User: The target is a DUF3782 domain-containing protein from Cyanophyceae.

Target sequence: MEPAVLRLFQEKGIDVKEVYPRARTKRQGFAMEIDILAVDDTELVLVECKSRLSKDDVDEFVEKLTRFKDSFPHYRNFKAYGSVAGIEINEGIDRYAYRQGLFVIKPSGEGVAIANDDDFQPTAW

Starting antibody Fv: VH: QVQLVQSGAEVKKPGASVKVSCKASGYIFLAHDIHWVRQAPGQGLEWVGWIFIFLGLPFYAQKFRGRVTMTRDTSISTAYMELSRLRSDDTAVYYCARLPSSKYDPDDFSGPWGRGTLVTVSS VL: QAVLTQPPSVSGAPGQRVTISCTGSSSLNLEDYDVHWYQQLPGTAPKLLIYEDNKRPSGVPDRFSGSKSGTSASLAITGLQAEDEADYYCQSGGDQYNPVVFGGGTQLTVL

A model of the two together, with the target as the first chain:
């Protein structure tokens, strides 16, 4: 069964095909862990998941995105996008993440959905 | 109070499958992952896998890939682990648990475990 | 292969201090991961005792403490009591194929 996260991004035109949970590197000075890394041949999405998503969580994730290619140099030439996922999102944090160029994944019915509207343009990192 | 209530003991023959349930209460089910850990008689703890409840995305220990399926039903706050092609060395108590994670509210983490489900595989 | 090694058993008298070690294999550097400890009383499910190397959940007495240095972690129990007789497990992260690793367990006997 194809993971739901792949379908979400494929529907947004990012044709990711493989998912790596807890992608990490132990390189000294560059240690990093990614909750979910969804990848195809030219593009990828980092997904950061929190039960309660705060502004500080978004800021920390943006910092992680700016360091991602230093920690994972194999992906240097990929288009890298970011997404946050949260069950409880403090007031305005979904709009804040949107303004940072991040996808926002929220509960929707019995599953999840990308909350960003059709005008959203994701930041490449 | 946070609880994980597991289904009852199972006796299975080699080659069969078993599906263990884990019903969560007292917290937001979508907000936390569920881990499955087993313990054979007289042995230590062995991680089987986890499921990322929010996304429905399971991750399995390499030893169990191809034989284990982890799912959840968010409408009844229940996680499931199904183990197929059972053999005698799969006899164990199977626990569901919330393990520590920096992604959740960390200040007073208790980390509940279910009481365990004994699965006995015998001919 | 990522492995956590614990002594199979330790013992102590009431009132004494004991320590239980947890050492990562060459492929598992404990500096990179939080270490957690669990107590399993006979016939019961494991219970979280120490998390994030040295933090105690509510309800765990301060005679239980954790530490980590280099590639090794340690659980210390002071003022040993008969009810401390249990199995103890350490747990850390691992790799992308096995992201959770438990130690083999240590049986504590109170003499």
């Amino acid at each position: 069964m194809e993971p739901a996260v792949l379908r979400l991004f494929q529907e947004k035109g990012i044709d990711v095909k493989e998912v790596y949970p807890r992608a990490r590197t132990k390189r000294q000075g560059f240690a990093m862990e990614i909750d979910i890394l969804a990848v195809d041949d030219t593009e990828l999405v980092l997904v950061e998941c929190k039960s309660r998503l705060s502004k500080d969580d978004v800021d920390e994730f943006v910092e992680k995105l700016t360091r991602f290619k230093d920690s994972f140099p194999h992906y240097r030439n990929f288009k890298a996008y970011g997404s946050v996922a949260g069950i409880e999102i403090n007031e305005g944090i979904d709009r804040y993440a949107y303004r940072q160029g991040l996808f926002v994944i929220k509960p929707s019915g019995e599953g999840v959905a990308i909350a960003n509207d059709d005008d959203f343009q994701p930041t490449a990192w | 109070q946070v609880q994980l209530v597991q289904s009852g003991a199972e006796v299975k023959k080699p080659g069969a499958s078993v599906k263990v349930s884990c019903k969560a209460s007292g917290y937001i089910f979508l907000a936390h992952d569920i881990h499955w850990v087993r313990q054979a008689p007289g042995q230590g703890l062995e991680w089987v896998g986890w499921i990322f409840i929010f996304l429905g995305l399971p991750f399995y220990a390499q030893k169990f890939r191809g034989r284990v399926t982890m799912t959840r039903d968010t409408s009844i706050s229940t996680a499931y682990m199904e183990l197929s092609r059972l053999r005698s060395d799969d006899t164990a108590v199977y626990y569901c648990a919330r393990l520590p994670s920096s992604k959740y509210d960390p200040d007073d983490f208790s980390g509940p475990w279910g009481r365990g489900t004994l699965v006995t595989v015998s001919s | 292969q990522a492995v956590l090694t614990q002594p199979p058993s330790v013992s102590g008298a009431p009132g004494q201090r004991v320590t239980i070690s947890c050492t990562g294999s060459s492929s598992l550097n404990l500096e990179d991961y939080d270490v957690h400890w669990y107590q399993q009383l006979p016939g019961t499910a494991p219970k979280l005792l120490i998390y994030e190397d040295n933090k105690r959940p509510s309800g765990v007495p301060d005679r239980f403490s954790g530490s980590k240095s280099g590639t090794s972690a340690s659980l210390a129990i002071t003022g040993l009591q008969a009810e401390d007789e249990a199995d103890y497990y350490c747990q850390s992260g691992g790799d992308q194929y096995n992201p959770v690793v438990f130690g083999g367990g240590t049986q504590l006997t109170v003499l």

Reply: The structures and binding effects discussed here are all computed, and would need experiments to confirm them.

User: Numbering each chain sequentially, what does heavy Leu55Glu / light Pro99Thr do in the first round?

Reply: Computed binding goes down, so the starting design remains the template, the best so far. Heavy Leu55, in CDR-H2, rests against target Ile36 and Val112, while light Pro99 has no stable contact. The variant cannot be placed reliably. Putting a charge against hydrophobic side chains is the likely cost, though the two replacements are not separated.

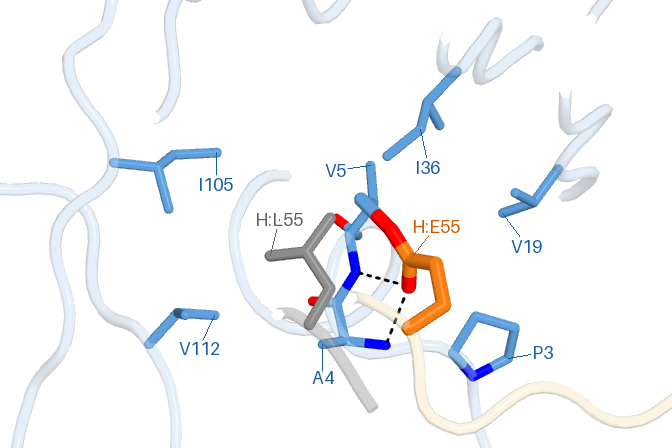
Heavy Leu55Glu near target Ile36 and Val112, with the old side chain gray, the new one orange and target residues blue. The close-ups each come from a single predicted structure, whose polar contacts are dashed; the text goes by what most predictions agree on, which may be fewer bonds.

User: What about heavy Phe59Lys / heavy Asp105Glu?

Reply: Computed binding holds about level, and the template stays. Heavy Phe59 touches target Pro21, a contact the lysine does not keep, and neither acid at heavy 105 engages the target. That ring contact seems dispensable here.

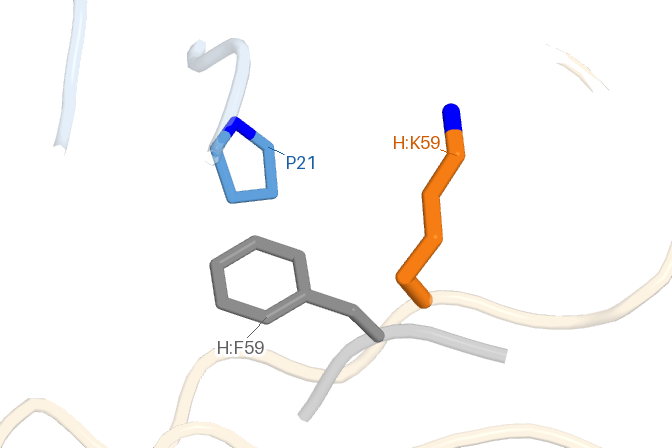
Heavy Phe59Lys beside target Pro21.

User: And heavy Phe54Glu?

Reply: This sends computed binding down. The template's ring lies on target Ala85, Gly86, Ile87, Pro107 and Val112, whereas the variant has no dependable pose. This nonpolar patch probably cannot repay the cost of stripping water from a carboxylate.

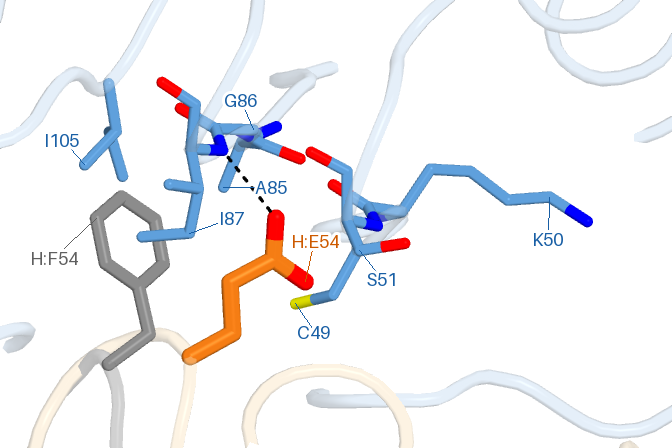
Heavy Phe54Glu with target Ala85, Gly86 and Ile87.

User: How does heavy Phe54Pro fare?

Reply: Computed binding goes down again. No trustworthy pose emerges to show new contacts. Proline is nonpolar, but it may be too short to cover the ring's patch, and its constrained backbone could distort the loop.

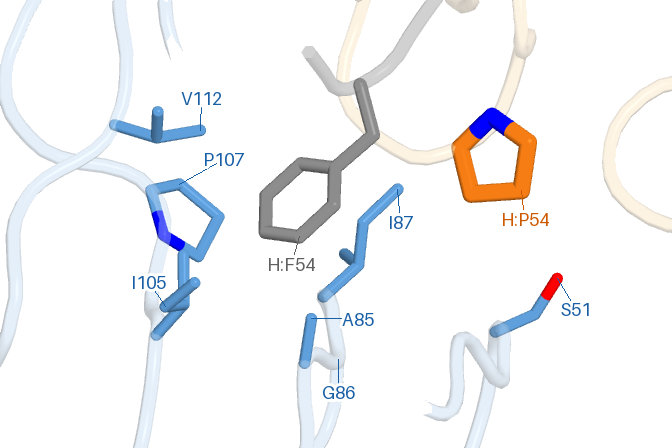
Heavy Phe54Pro with target Ile87, Pro107 and Val112.

User: What happens with light Gly93Ala / light Gly94Glu?

Reply: There is little change in computed binding, and neither replacement is kept. These CDR-L3 positions make no lasting target contact before or after, which may be why they tolerate added side chains.

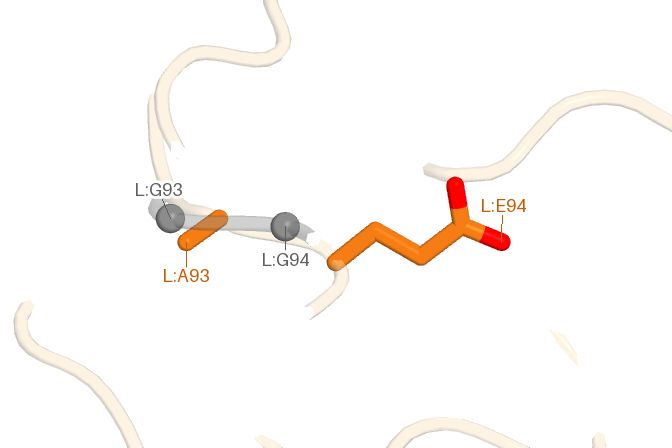
Light Gly93Ala / light Gly94Glu, with the old binder laid onto the new pose and no target residue near enough to draw.

User: What does heavy Phe54Leu / light Tyr33Phe do?

Reply: It leaves computed binding about the same, so the template stands. Heavy Leu54 still covers target Ala85, Gly86, Ile87 and Val112 but misses Pro107, and heavy Phe52 loses target Cys49. Either ring at light 33 leans on target Arg24. A sizeable hydrophobic side chain appears to be enough at heavy 54, even without a ring.

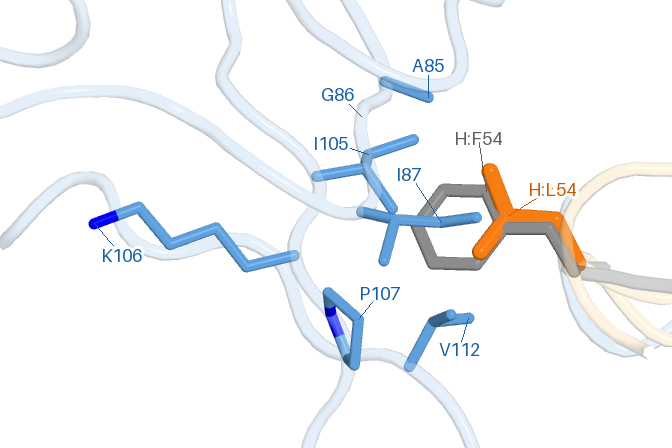
Heavy Phe54Leu among target Ala85, Ile87, Pro107 and Val112.

User: And heavy Leu57Lys / heavy Phe59Tyr?

Reply: With this pair, computed binding goes down. In the template, heavy Leu57 nestles among target Pro3, Val5, Val19 and Ile36, and heavy Phe59 meets target Pro21. The variant's placement is uncertain. Charge in the hydrophobic cluster is the likelier cause, since tyrosine is a mild change at a position that tolerates lysine in an earlier round.

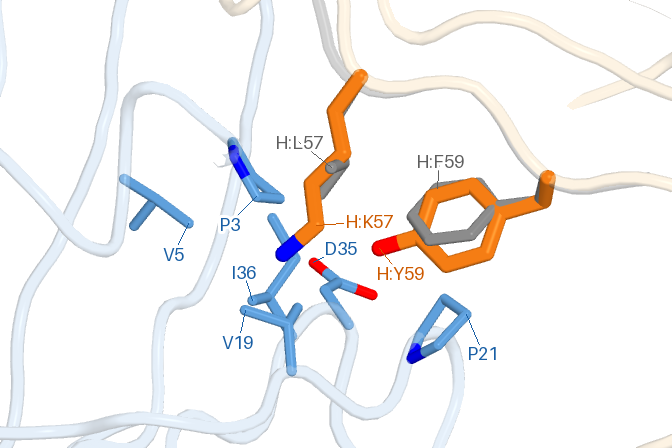
Heavy Leu57Lys / heavy Phe59Tyr laid onto the earlier pose, with target Val5, Val19, Pro21 and Ile36.

User: How about heavy Phe54Asn?

Reply: Computed binding goes down, and the variant has no reliable pose. Asparagine is neutral but small and polar. Together with the glutamate, proline and leucine results, this suggests that the patch around target Ile87 needs nonpolar bulk.

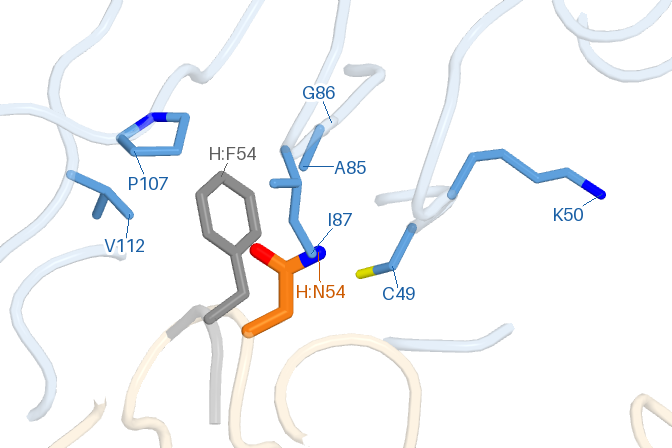
Heavy Phe54Asn with target Ala85, Gly86 and Ile87.

User: What comes of light Gly93Asp?

Reply: Computed binding goes up, and this variant becomes the template. Where glycine has no steady partner, aspartate forms a salt bridge with target Arg24. Pairing an acid with this basic part of the target plausibly explains the gain.

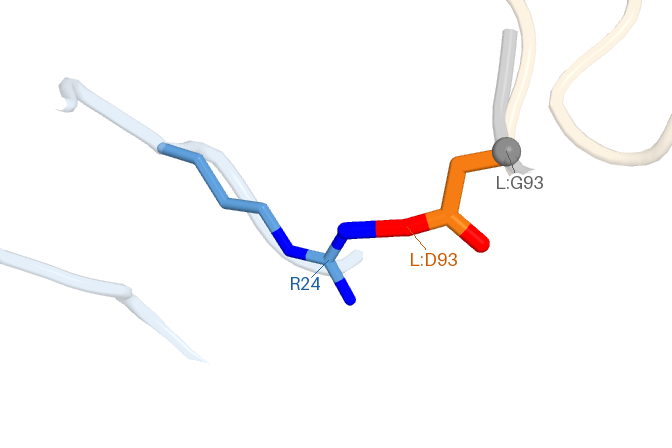
Light Gly93Asp and target Arg24, with the old binder laid onto the new pose.

User: What about heavy Ile53Pro / light Tyr33Phe?

Reply: Against the new template, computed binding goes down, so both are dropped. Heavy 53 makes no stable contact either way, and both rings at light 33 only graze target Arg24. Elsewhere, heavy Phe59 loses target Val19. Proline may bend CDR-H2 between two contacting residues, heavy Phe52 and Phe54, but this round does not isolate it.

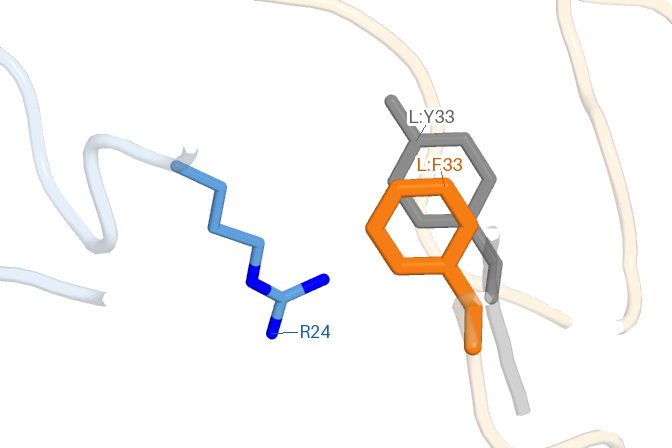
Light Tyr33Phe beside target Arg24.

User: And heavy Leu57Val / heavy Pro58Asn?

Reply: Computed binding is essentially unchanged, and the pair is not carried forward. Valine keeps target Val5, Val19 and Ile36 and trades Pro3 for Pro21, which heavy Asn58 now brushes too. Heavy Leu55 gains contact with target Ile36 and light Tyr33 a hydrogen bond to target Lys26, while heavy Phe59 loses target Val19. A smaller hydrophobic residue seems acceptable at heavy 57.

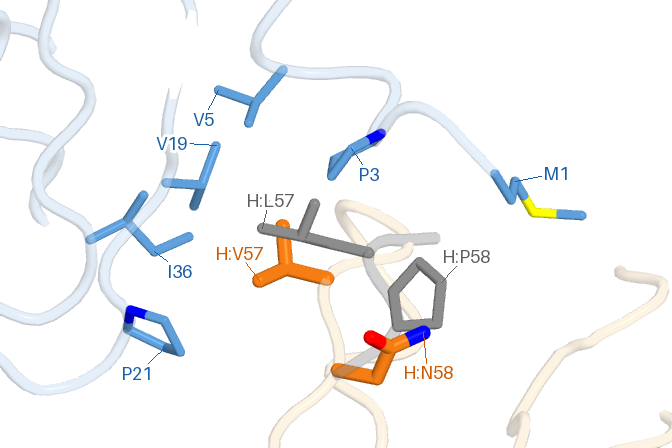
Heavy Leu57Val / heavy Pro58Asn with target Pro3, Val5, Val19, Pro21 and Ile36.

User: How does heavy Gly56Asp / light Asn29Asp fare?

Reply: It takes computed binding up, and both replacements join the template. Neither position holds a target contact before or after, so the contacts do not explain the result.

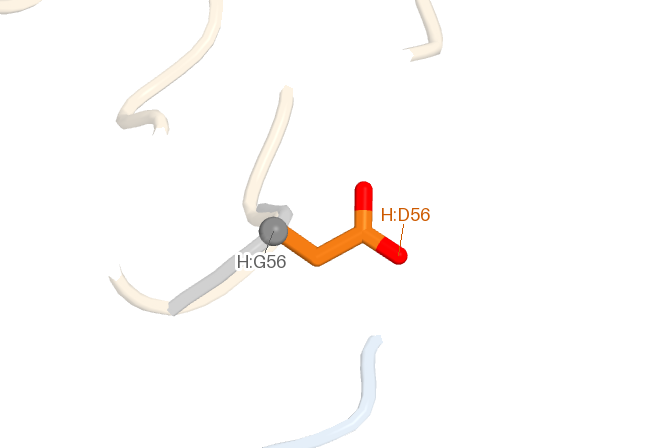
Heavy Gly56Asp, with no target residue close enough to draw.

User: What happens with light Tyr33Phe / light Asn98Ile?

Reply: Computed binding goes up, making this the template. Light 33 stays against target Arg24, and light 98 has no steady contact in either form. Heavy Leu30 gains target Pro107, heavy Leu55 gains target Cys49, and heavy Thr74 adds a backbone hydrogen bond with target Glu110. Meanwhile heavy Trp50 leaves target Arg22, and light Asp93 loses its bridge to target Arg24.

The interface seems to resettle, and neither replacement can take the credit alone. Light Tyr33Phe also appears in a neutral round and an unfavorable one.

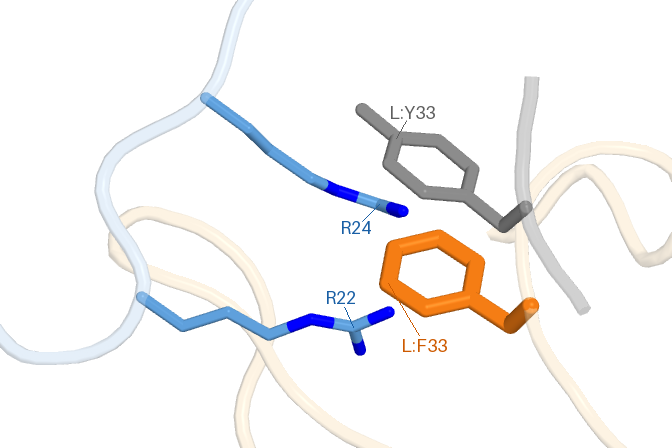
Light Tyr33Phe with target Arg22 and Arg24.

User: What does light Gln96Arg do?

Reply: With arginine, computed binding goes up, and the template takes it on. Both residues lie against target Tyr20 and Ala23 and form backbone-to-backbone hydrogen bonds with target Pro21 and Arg22. Glutamine's hydrogen bond to the backbone of target Arg24 gives way to one with target Tyr75, so the longer reach may be what helps. Heavy Phe59 also gains target Tyr20, while heavy Leu55 loses target Cys49 and heavy Ser75 loses a hydrogen bond to target Glu110.

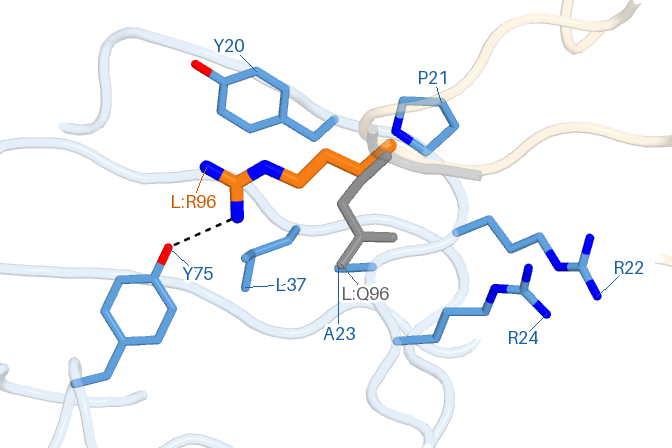
Light Gln96Arg with target Tyr20, Ala23, Arg24 and Tyr75.

User: Which design is best overall?

Reply: The current template, whose predicted binding is far better than the start's. It carries heavy Gly56Asp and light Asn29Asp / Tyr33Phe / Gly93Asp / Gln96Arg / Asn98Ile.

Final design: VH: QVQLVQSGAEVKKPGASVKVSCKASGYIFLAHDIHWVRQAPGQGLEWVGWIFIFLDLPFYAQKFRGRVTMTRDTSISTAYMELSRLRSDDTAVYYCARLPSSKYDPDDFSGPWGRGTLVTVSS VL: QAVLTQPPSVSGAPGQRVTISCTGSSSLDLEDFDVHWYQQLPGTAPKLLIYEDNKRPSGVPDRFSGSKSGTSASLAITGLQAEDEADYYCQSDGDRYIPVVFGGGTQLTVL

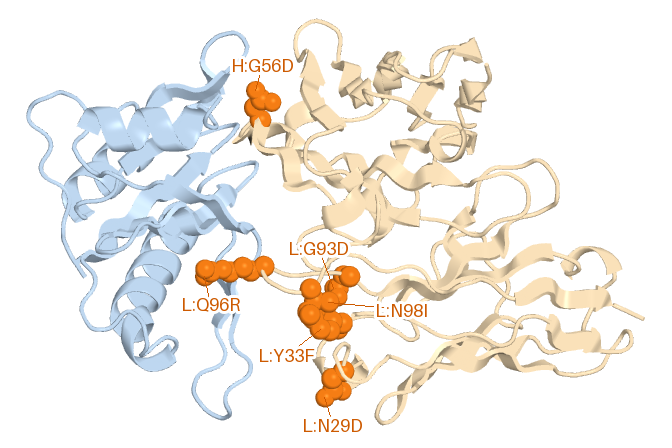
The whole final complex, target pale blue and binder pale orange, with side chains that differ from the start as orange spheres.

User: What does this target want from a binder?

Reply: The predictions favor a hydrophobic CDR-H2 alongside a polar, charged CDR-L3. In the confidently modelled final interface, heavy Phe54 covers the patch around target Ile87, heavy Phe52 meets target Ile36 and Cys49, and heavy Leu57 sits by target Val5 and Val19. Leucine looks tolerable at heavy 54, as does valine at heavy 57. The heavy framework around Thr74 adds hydrogen bonds to target Glu110.

On the light chain, they favor acids facing the target's arginines: light Asp93 ends up paired with target Arg22, and light Asp95 with target Arg24. A ring at light 33 also lies against that Arg24, and light Arg96 combines backbone pairing with reach to target Tyr75.

They disfavor glutamate, asparagine or proline at heavy 54. Less certainly, because those replacements come in pairs, they also disfavor charge at heavy 55 or 57 and proline at heavy 53.